# Varying a minibinder against DNA polymerase III subunit chi

The target was DNA polymerase III subunit chi from an unclassified member of the Comamonadaceae.

Target sequence: MSTVAFHFNVSDRFDYVGRLARKAQATGTRAVLVADADVLERIDRDLWCASSTDFLPHCWATAATGMQVRSPLVLTSRLEPTLQGIVLVNLSATVPEGYERFDRVIEVVGLEEQERSAARQRWRHYAAAGLPLTRFDAQNRGVSK

Starting binder sequence: MKMTKEERRREVRRLLREFKRLLREGADREELADVLFDASQLVANDEEIERIVDRMFELFGEQ

A model of the two together, with the target as the first chain:
Amino acid sequence: MSTVAFHFNVSDRFDYVGRLARKAQATGTRAVLVADADVLERIDRDLWCASSTDFLPHCWATAATGMQVRSPLVLTSRLEPTLQGIVLVNLSATVPEGYERFDRVIEVVGLEEQERSAARQRWRHYAAAGLPLTRFDAQNRGVSK
Amino acid sequence: MKMTKEERRREVRRLLREFKRLLREGADREELADVLFDASQLVANDEEIERIVDRMFELFGEQ
């Protein structure tokens, strides 16, 4: 059974994903990121442009299986049937088909009304499915609490 | 404009009252979830609000 955590009040979702991915790397956890293609291209560029001391290895879901297993972050626009694992990060507006194959789903919610409206529909889906739901206020990240 | 700390605390207390009312009336999970969604966005690093929202989640999990 997947658990779902909503990360609310994210002011910069591109920066936030980078921080989530680095946390996954530090804990030895692999993450899959699902998003629209244009969002993925931006994230791919941002991760490659990080300083050498902050570089995060990643690959696309089209990469060879061996590379995917060794990468702390796998980027994809859809969850192909072979994609499964511990952590799924969702940046798309809809519930990604195949999320059930992941132990934890992280839903990222920005500040814009359109993002919140779409997130409410995803929240309703998970609640109706009876999945464990939790919340996290992203304003707490990096703050002394 | 952004809500003040006091405005957020007042709103989350209102949402808790609404949540408890919906529970008593036998509202479905989707109606309860909408209230939780609204409350979750108000926490903003406030311990009082966090305790209230945590209680709402505990009640939701008992359904």
């Amino acid at each position: 059974m997947s658990t779902v955590a909503f990360h609310f009040n994210v002011s910069d979702r591109f920066d936030y994903v980078g921080r989530l991915a680095r946390k996954a790397q530090a804990t030895g956890t692999r993450a899959v990121l699902v998003a629209d293609a244009d969002v993925l291209e931006r994230i791919d560029r941002d991760l490659w442009c990080a300083s050498s001391t902050d570089f995060l290895p990643h690959c696309w879901a089209t990469a060879a299986t061996g590379m995917q297993v060794r990468s702390p972050l796998v980027l994809t626009s859809r969850l192909e049937p072979t994609l499964q694992g511990i952590v799924l990060v969702n940046l798309s507006a809809t519930v990604p088909e195949g999320y059930e194959r992941f132990d934890r789903v992280i839903e990222v919610v920005g500040l814009e009304e359109q993002e919140r409206s779409a997130a409410r529909q995803r929240w309703r889906h998970y609640a109706a499915a009876g999945l464990p739901l939790t919340r996290f206020d992203a304003q707490n990240r990096g703050v002394s609490k | 404009m952004k809500m003040t700390k006091e405005e957020r605390r007042r709103e989350v207390r209102r949402l808790l009252r609404e949540f408890k009312r919906l529970l008593r009336e036998g509202a479905d999970r989707e109606e309860l979830a909408d209230v939780l969604f609204d409350a979750s966005q108000l926490v903003a690093n406030d311990e009082e609000i966090e305790r209230i929202v945590d209680r709402m989640f505990e009640l939701f999990g008992e359904q």

All structures and binding changes described here were predicted by computer, and none was measured.

## F37->N and D38->T

With F37->N and D38->T in the binder's second helix, computed binding went down sharply, and the variant could not be placed reliably on the target. In the starting design, which served as the first reference, F37 lay against the target's F8, A119, R120 and W123, while D38 formed a salt bridge with that same R120. Small polar side chains offer neither a broad ring nor a negative charge, so either loss could have been responsible.

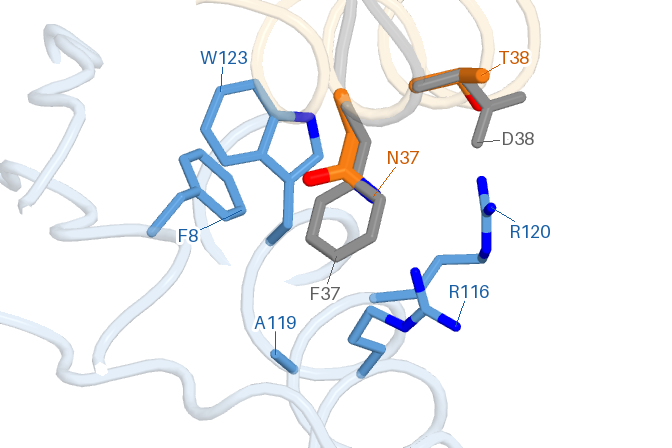
F37->N and D38->T laid onto the reference pose near the target's F8, A119, R120 and W123, with old side chains gray, new ones orange and target residues blue. In every panel, a dashed line is a polar contact in that particular model; the text goes by what most predictions agree on, which may be fewer bonds.

## D34->W and E50->D

Pairing D34->W with E50->D gave a far poorer predicted binder, with no dependable position on the target. The binder's D34 had formed salt bridges with the target's R120 and R124, and E50, in the third helix, had paired with the target's R135. Tryptophan is bulky and uncharged, while aspartate keeps glutamate's charge but shortens its reach. Their effects could not be separated.

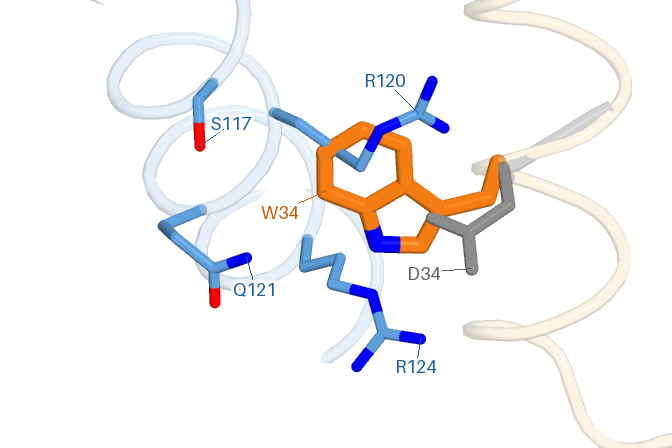
D34->W laid onto the reference pose, beside the target's R120 and R124.

## E50->R and F60->V

The modelled interaction got stronger with E50->R and F60->V, both in the third helix. Binder position 50 gave up its salt bridge with the target's R135, and the new arginine only grazed the target's N140. F60 had brushed the target's A127, whereas V60 made no lasting contact.

Elsewhere, the binder's V43 settled against the target's D137. Binder N45 moved its backbone hydrogen bond from the target's N140 to D137 and gained contact with Q139, while binder L36 left the target's W123. The benefit may have come from this adjusted fit, though neither substitution could be credited alone. Both were kept in the new reference.

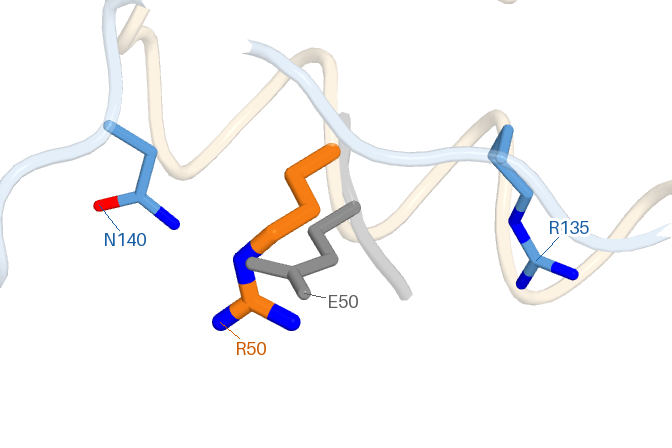
E50->R with the target's R135 and N140.

## K2->F and R50->H

Computed binding fell steeply when K2->F accompanied R50->H. Binder position 2, near the start of the chain, had no persistent target contact before or after. H50 gained a backbone hydrogen bond with the target's R135, but the binder's F57 lost its packing against that arginine. A backbone hydrogen bond with the target's N9 also passed from binder Q41 to V43. These modest shifts did not clearly explain so large a drop.

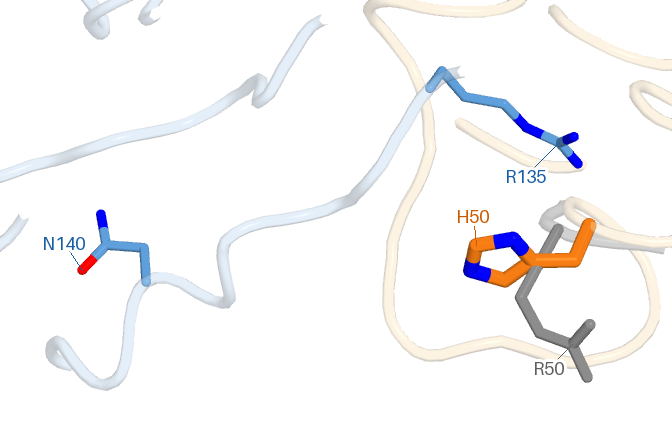
R50->H with the target's R135 and N140.

## N45->V and R50->F

N45->V together with R50->F made the modelled interaction much weaker and left the binding arrangement uncertain. The binder's N45, in the loop between the second and third helices, had made a backbone hydrogen bond with the target's D137 and rested against Q139 and N140. Both new side chains are hydrophobic and may have suited this polar stretch poorly. Valine's branching could also have strained the loop.

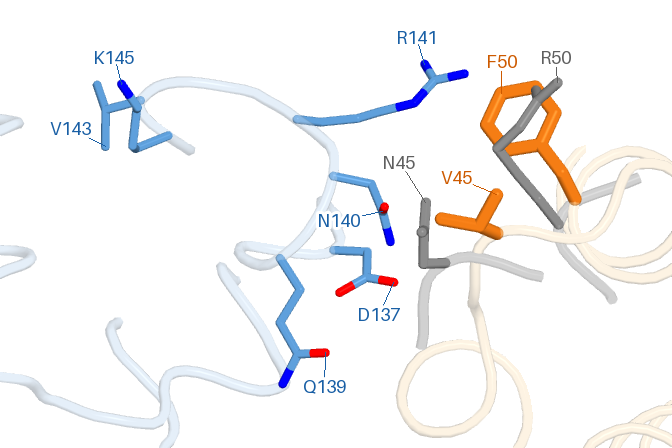
N45->V and R50->F near the target's D137, Q139 and N140.

## R29->K and E47->R

The variant carrying R29->K and E47->R was a poorer predicted binder. R29, in the binder's second helix, had donated a hydrogen bond to the backbone of the target's A127, and the shorter lysine did not maintain it. Binder position 47, in the third helix, made no regular contact with either side chain. The lost bond was the visible explanation, although reversing the charge at 47 may also have mattered.

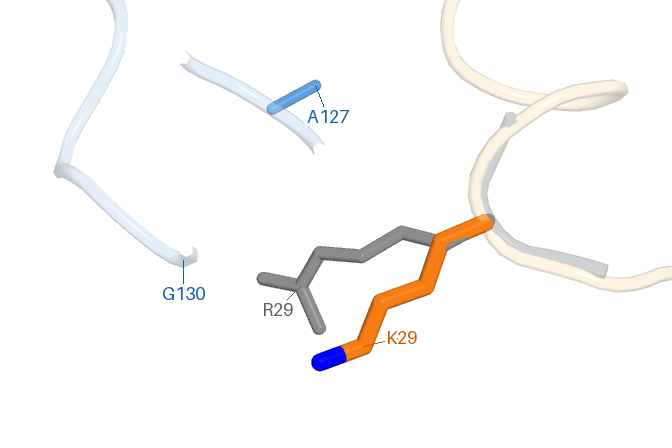
R29->K beside the target's A127 and G130.

## K2->H

K2->H left computed binding essentially unchanged. Neither lysine nor histidine at the binder's tip engaged the target consistently, which fitted a position outside the interface. The reference retained K2.

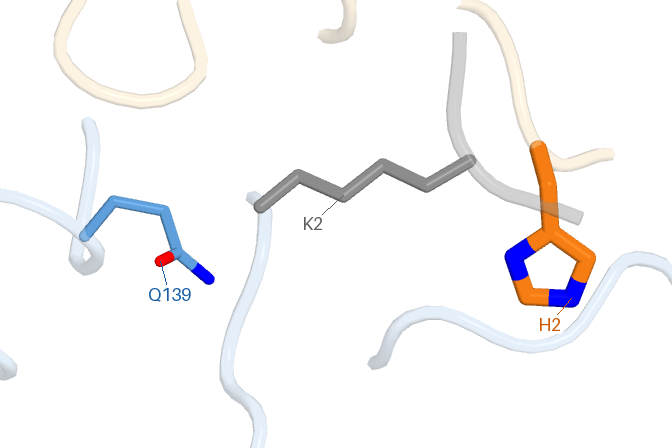
K2->H, shown with the target's Q139.

## F57->H

After F57->H, the modelled interaction was far weaker. The phenylalanine in the binder's third helix had packed against the target's W123 and R135. Histidine still touched R135 and added hydrogen bonds to it and to the backbone of the target's L133, but it lost W123.

Binder L36 and Q41 picked up contacts, while binder S40 let go of the target's R135 and N45 lost its bond with the target's D137. The new hydrogen bonds apparently could not replace a larger, nonpolar ring beside the tryptophan.

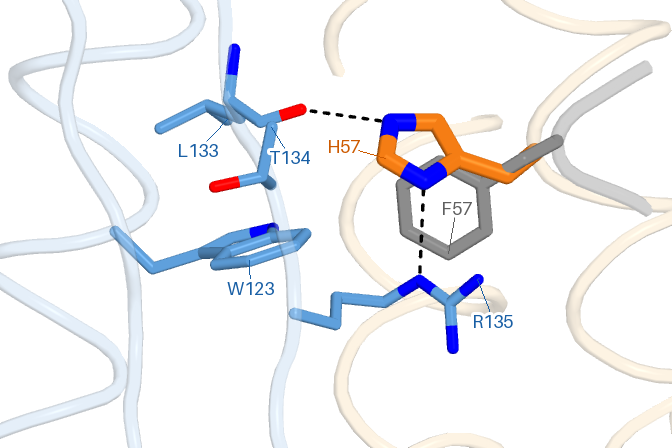
F57->H among the target's W123, L133, T134 and R135.

## D34->H and F57->D

Combining D34->H with F57->D sent computed binding down a long way, and no trustworthy complex emerged. A mostly neutral histidine was unlikely to replace the salt bridges from binder D34 to the target's R120 and R124. Aspartate at binder position 57 put a charge where a ring had met the target's W123 and R135. Either substitution could have been damaging.

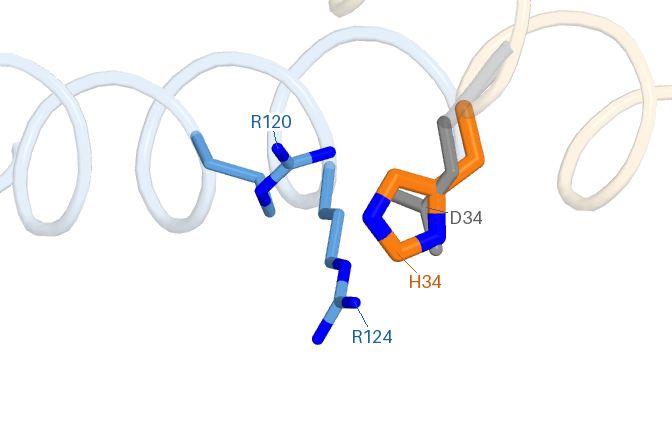
D34->H laid onto the reference pose, next to the target's R120 and R124.

## A44->M

A44->M produced a better predicted binder. Alanine in the binder's loop after the second helix had contributed only a backbone hydrogen bond with the target's D137. Methionine preserved that bond and reached the target's N9, L111 and Q139 as well. Its long, flexible, nonpolar side chain probably covered surface that alanine was too short to touch. The variant became the reference, now carrying M44, R50 and V60.

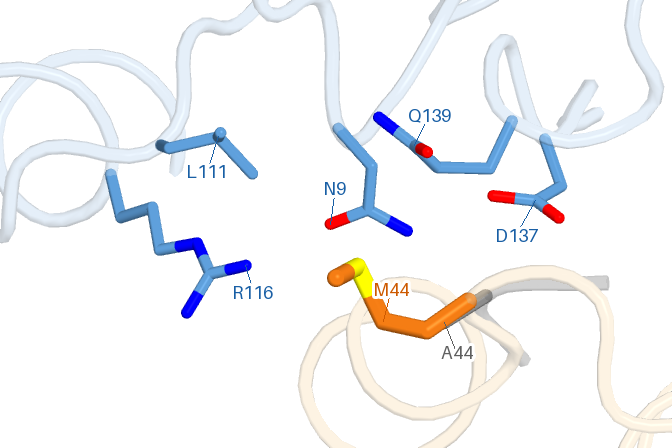
A44->M with the target's N9, L111, D137 and Q139.

## D34->N

The modelled interaction got weaker with D34->N. The binder's aspartate had formed salt bridges with the target's R120 and R124, whereas asparagine managed only a hydrogen bond to R124. Binder E30 moved in to pair with that arginine without making up the difference. Because asparagine is nearly the same shape as aspartate, the result suggested that the negative charge itself mattered.

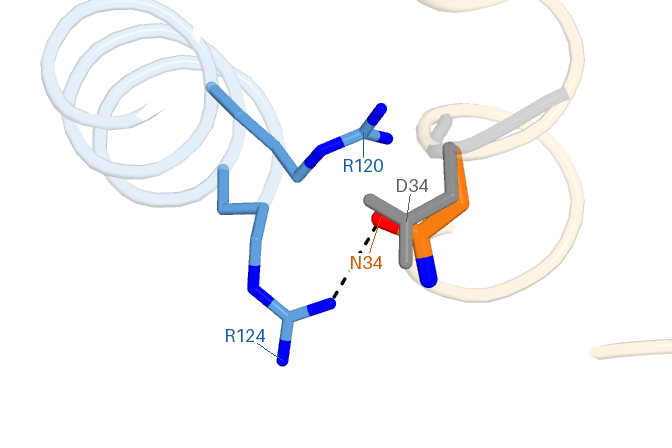
D34->N beside the target's R120 and R124.

## K2->N and N45->G

Computed binding held about level with K2->N and N45->G, and neither was carried forward. Binder position 2 again stayed clear of the interface. Glycine at binder position 45 lost the packing against the target's Q139 but kept the backbone hydrogen bond with D137. The asparagine side chain therefore seemed dispensable, provided the loop's backbone could still make its contact.

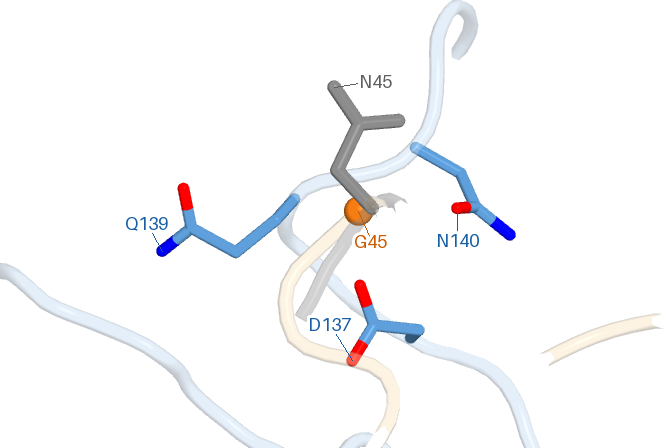
N45->G near the target's D137, Q139 and N140.

## F37->Y

F37->Y was about as good a predicted binder as the reference, which kept its phenylalanine. The binder's tyrosine preserved the packing against the target's F8, A119, R120 and W123, and added hydrogen bonds to the backbone of R116 and R120. The ring seemed to do the useful work. The new bonds may only have repaid the cost of taking a hydroxyl group out of water.

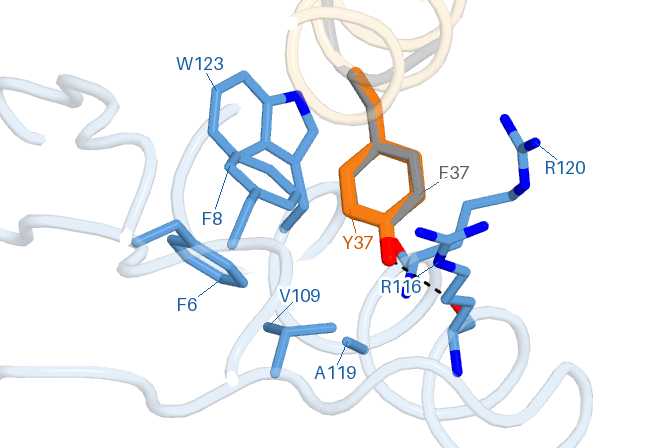
F37->Y among the target's F8, R116, A119, R120 and W123.

## D38->E

Lengthening the binder's acid with D38->E made no appreciable difference to the modelled interaction. Glutamate maintained the salt bridge with the target's R120, although binder D34 lost its own bridge to that residue. Either acid appeared able to serve at position 38, and D38 stayed in the reference.

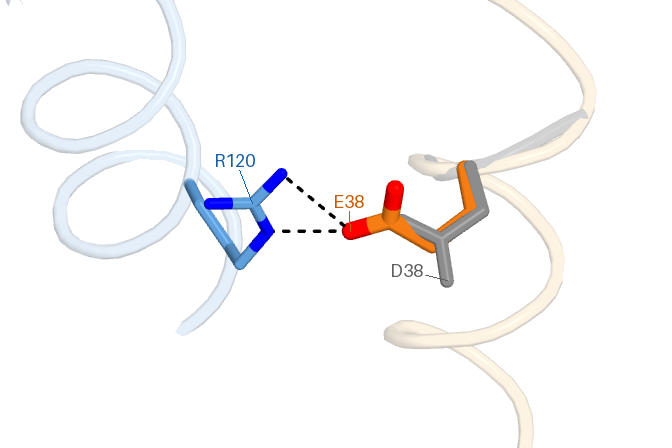
D38->E with the target's R120.

## F37->A and E62->D

With F37->A and E62->D, computed binding dropped heavily and the binder's placement became unreliable. E62, near the end of the binder, had made no sustained target contact, and aspartate conserved its charge. The likelier cause was the alanine, which removed the ring that had nestled among the target's F8, A119, R120 and W123.

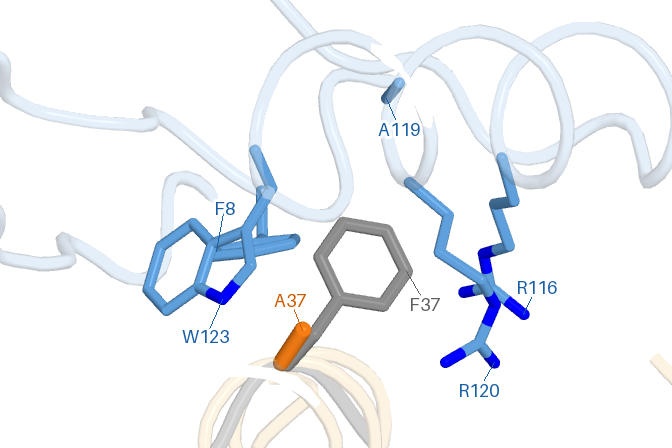
F37->A laid onto the reference pose, with the target's F8, A119, R120 and W123.

## F37->I

F37->I alone yielded a much poorer predicted binder, for which no convincing bound structure was found. Isoleucine is hydrophobic, but it is branched and shorter than phenylalanine. Since tyrosine had been tolerated, the site formed by the target's F8, A119, R120 and W123 appeared to need a flat aromatic ring, beyond simple nonpolar character.

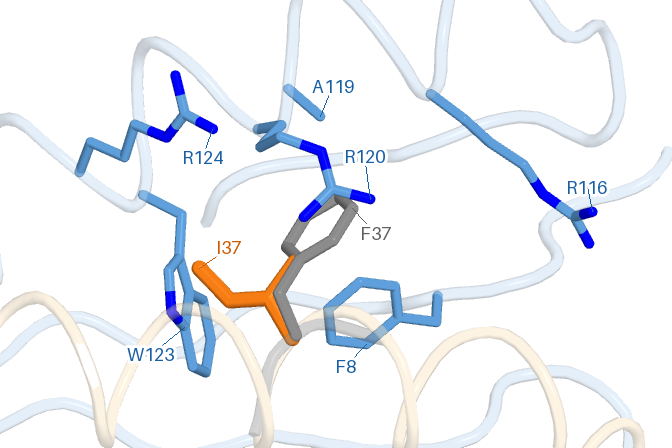
F37->I laid onto the reference pose, with the target's F8, A119, R120 and W123.

## The resulting design

The best design overall carried A44->M, E50->R and F60->V. Its computed binding was far above that of the starting design, and its interface was predicted with confidence.

Final binder sequence: MKMTKEERRREVRRLLREFKRLLREGADREELADVLFDASQLVMNDEEIRRIVDRMFELVGEQ

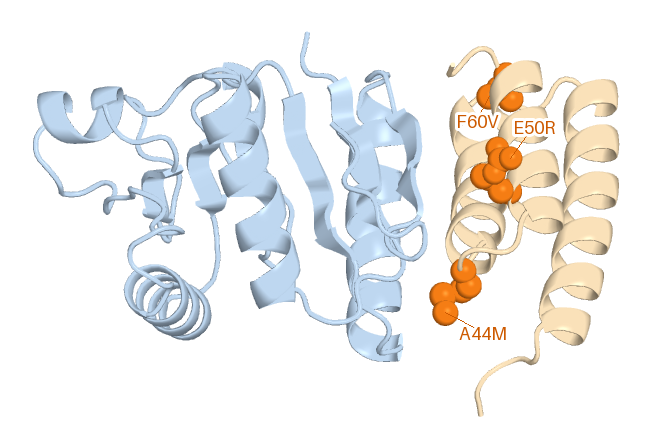
The whole final complex, with the target pale blue, the binder pale orange and the side chains that differ from the start as orange spheres.

## What the predictions favored

The predictions favored aromatic packing on both the target's W123 and its neighbors. Binder position 37 took phenylalanine or tyrosine against the target's F8, A119, R120 and W123, and position 57 did best with phenylalanine against W123 and R135. Beside these rings, aspartate at binder position 34 and either acid at 38 matched the target's arginines, R120 and R124. Binder D54 paired with the target's R135, though it was never varied.

In the binder's loop, methionine at 44 was preferred to alanine for reaching the target's N9, L111 and Q139, while backbone bonds from 44 and 45 held the target's D137. Arginine was the best-supported choice at binder positions 29 and 50, and valine at 60, but that evidence came only from paired substitutions.

The changes to avoid were losing the ring at binder position 37, putting a polar residue at 57 and removing the charge at 34. Extra hydrogen bonds did not by themselves raise predicted binding.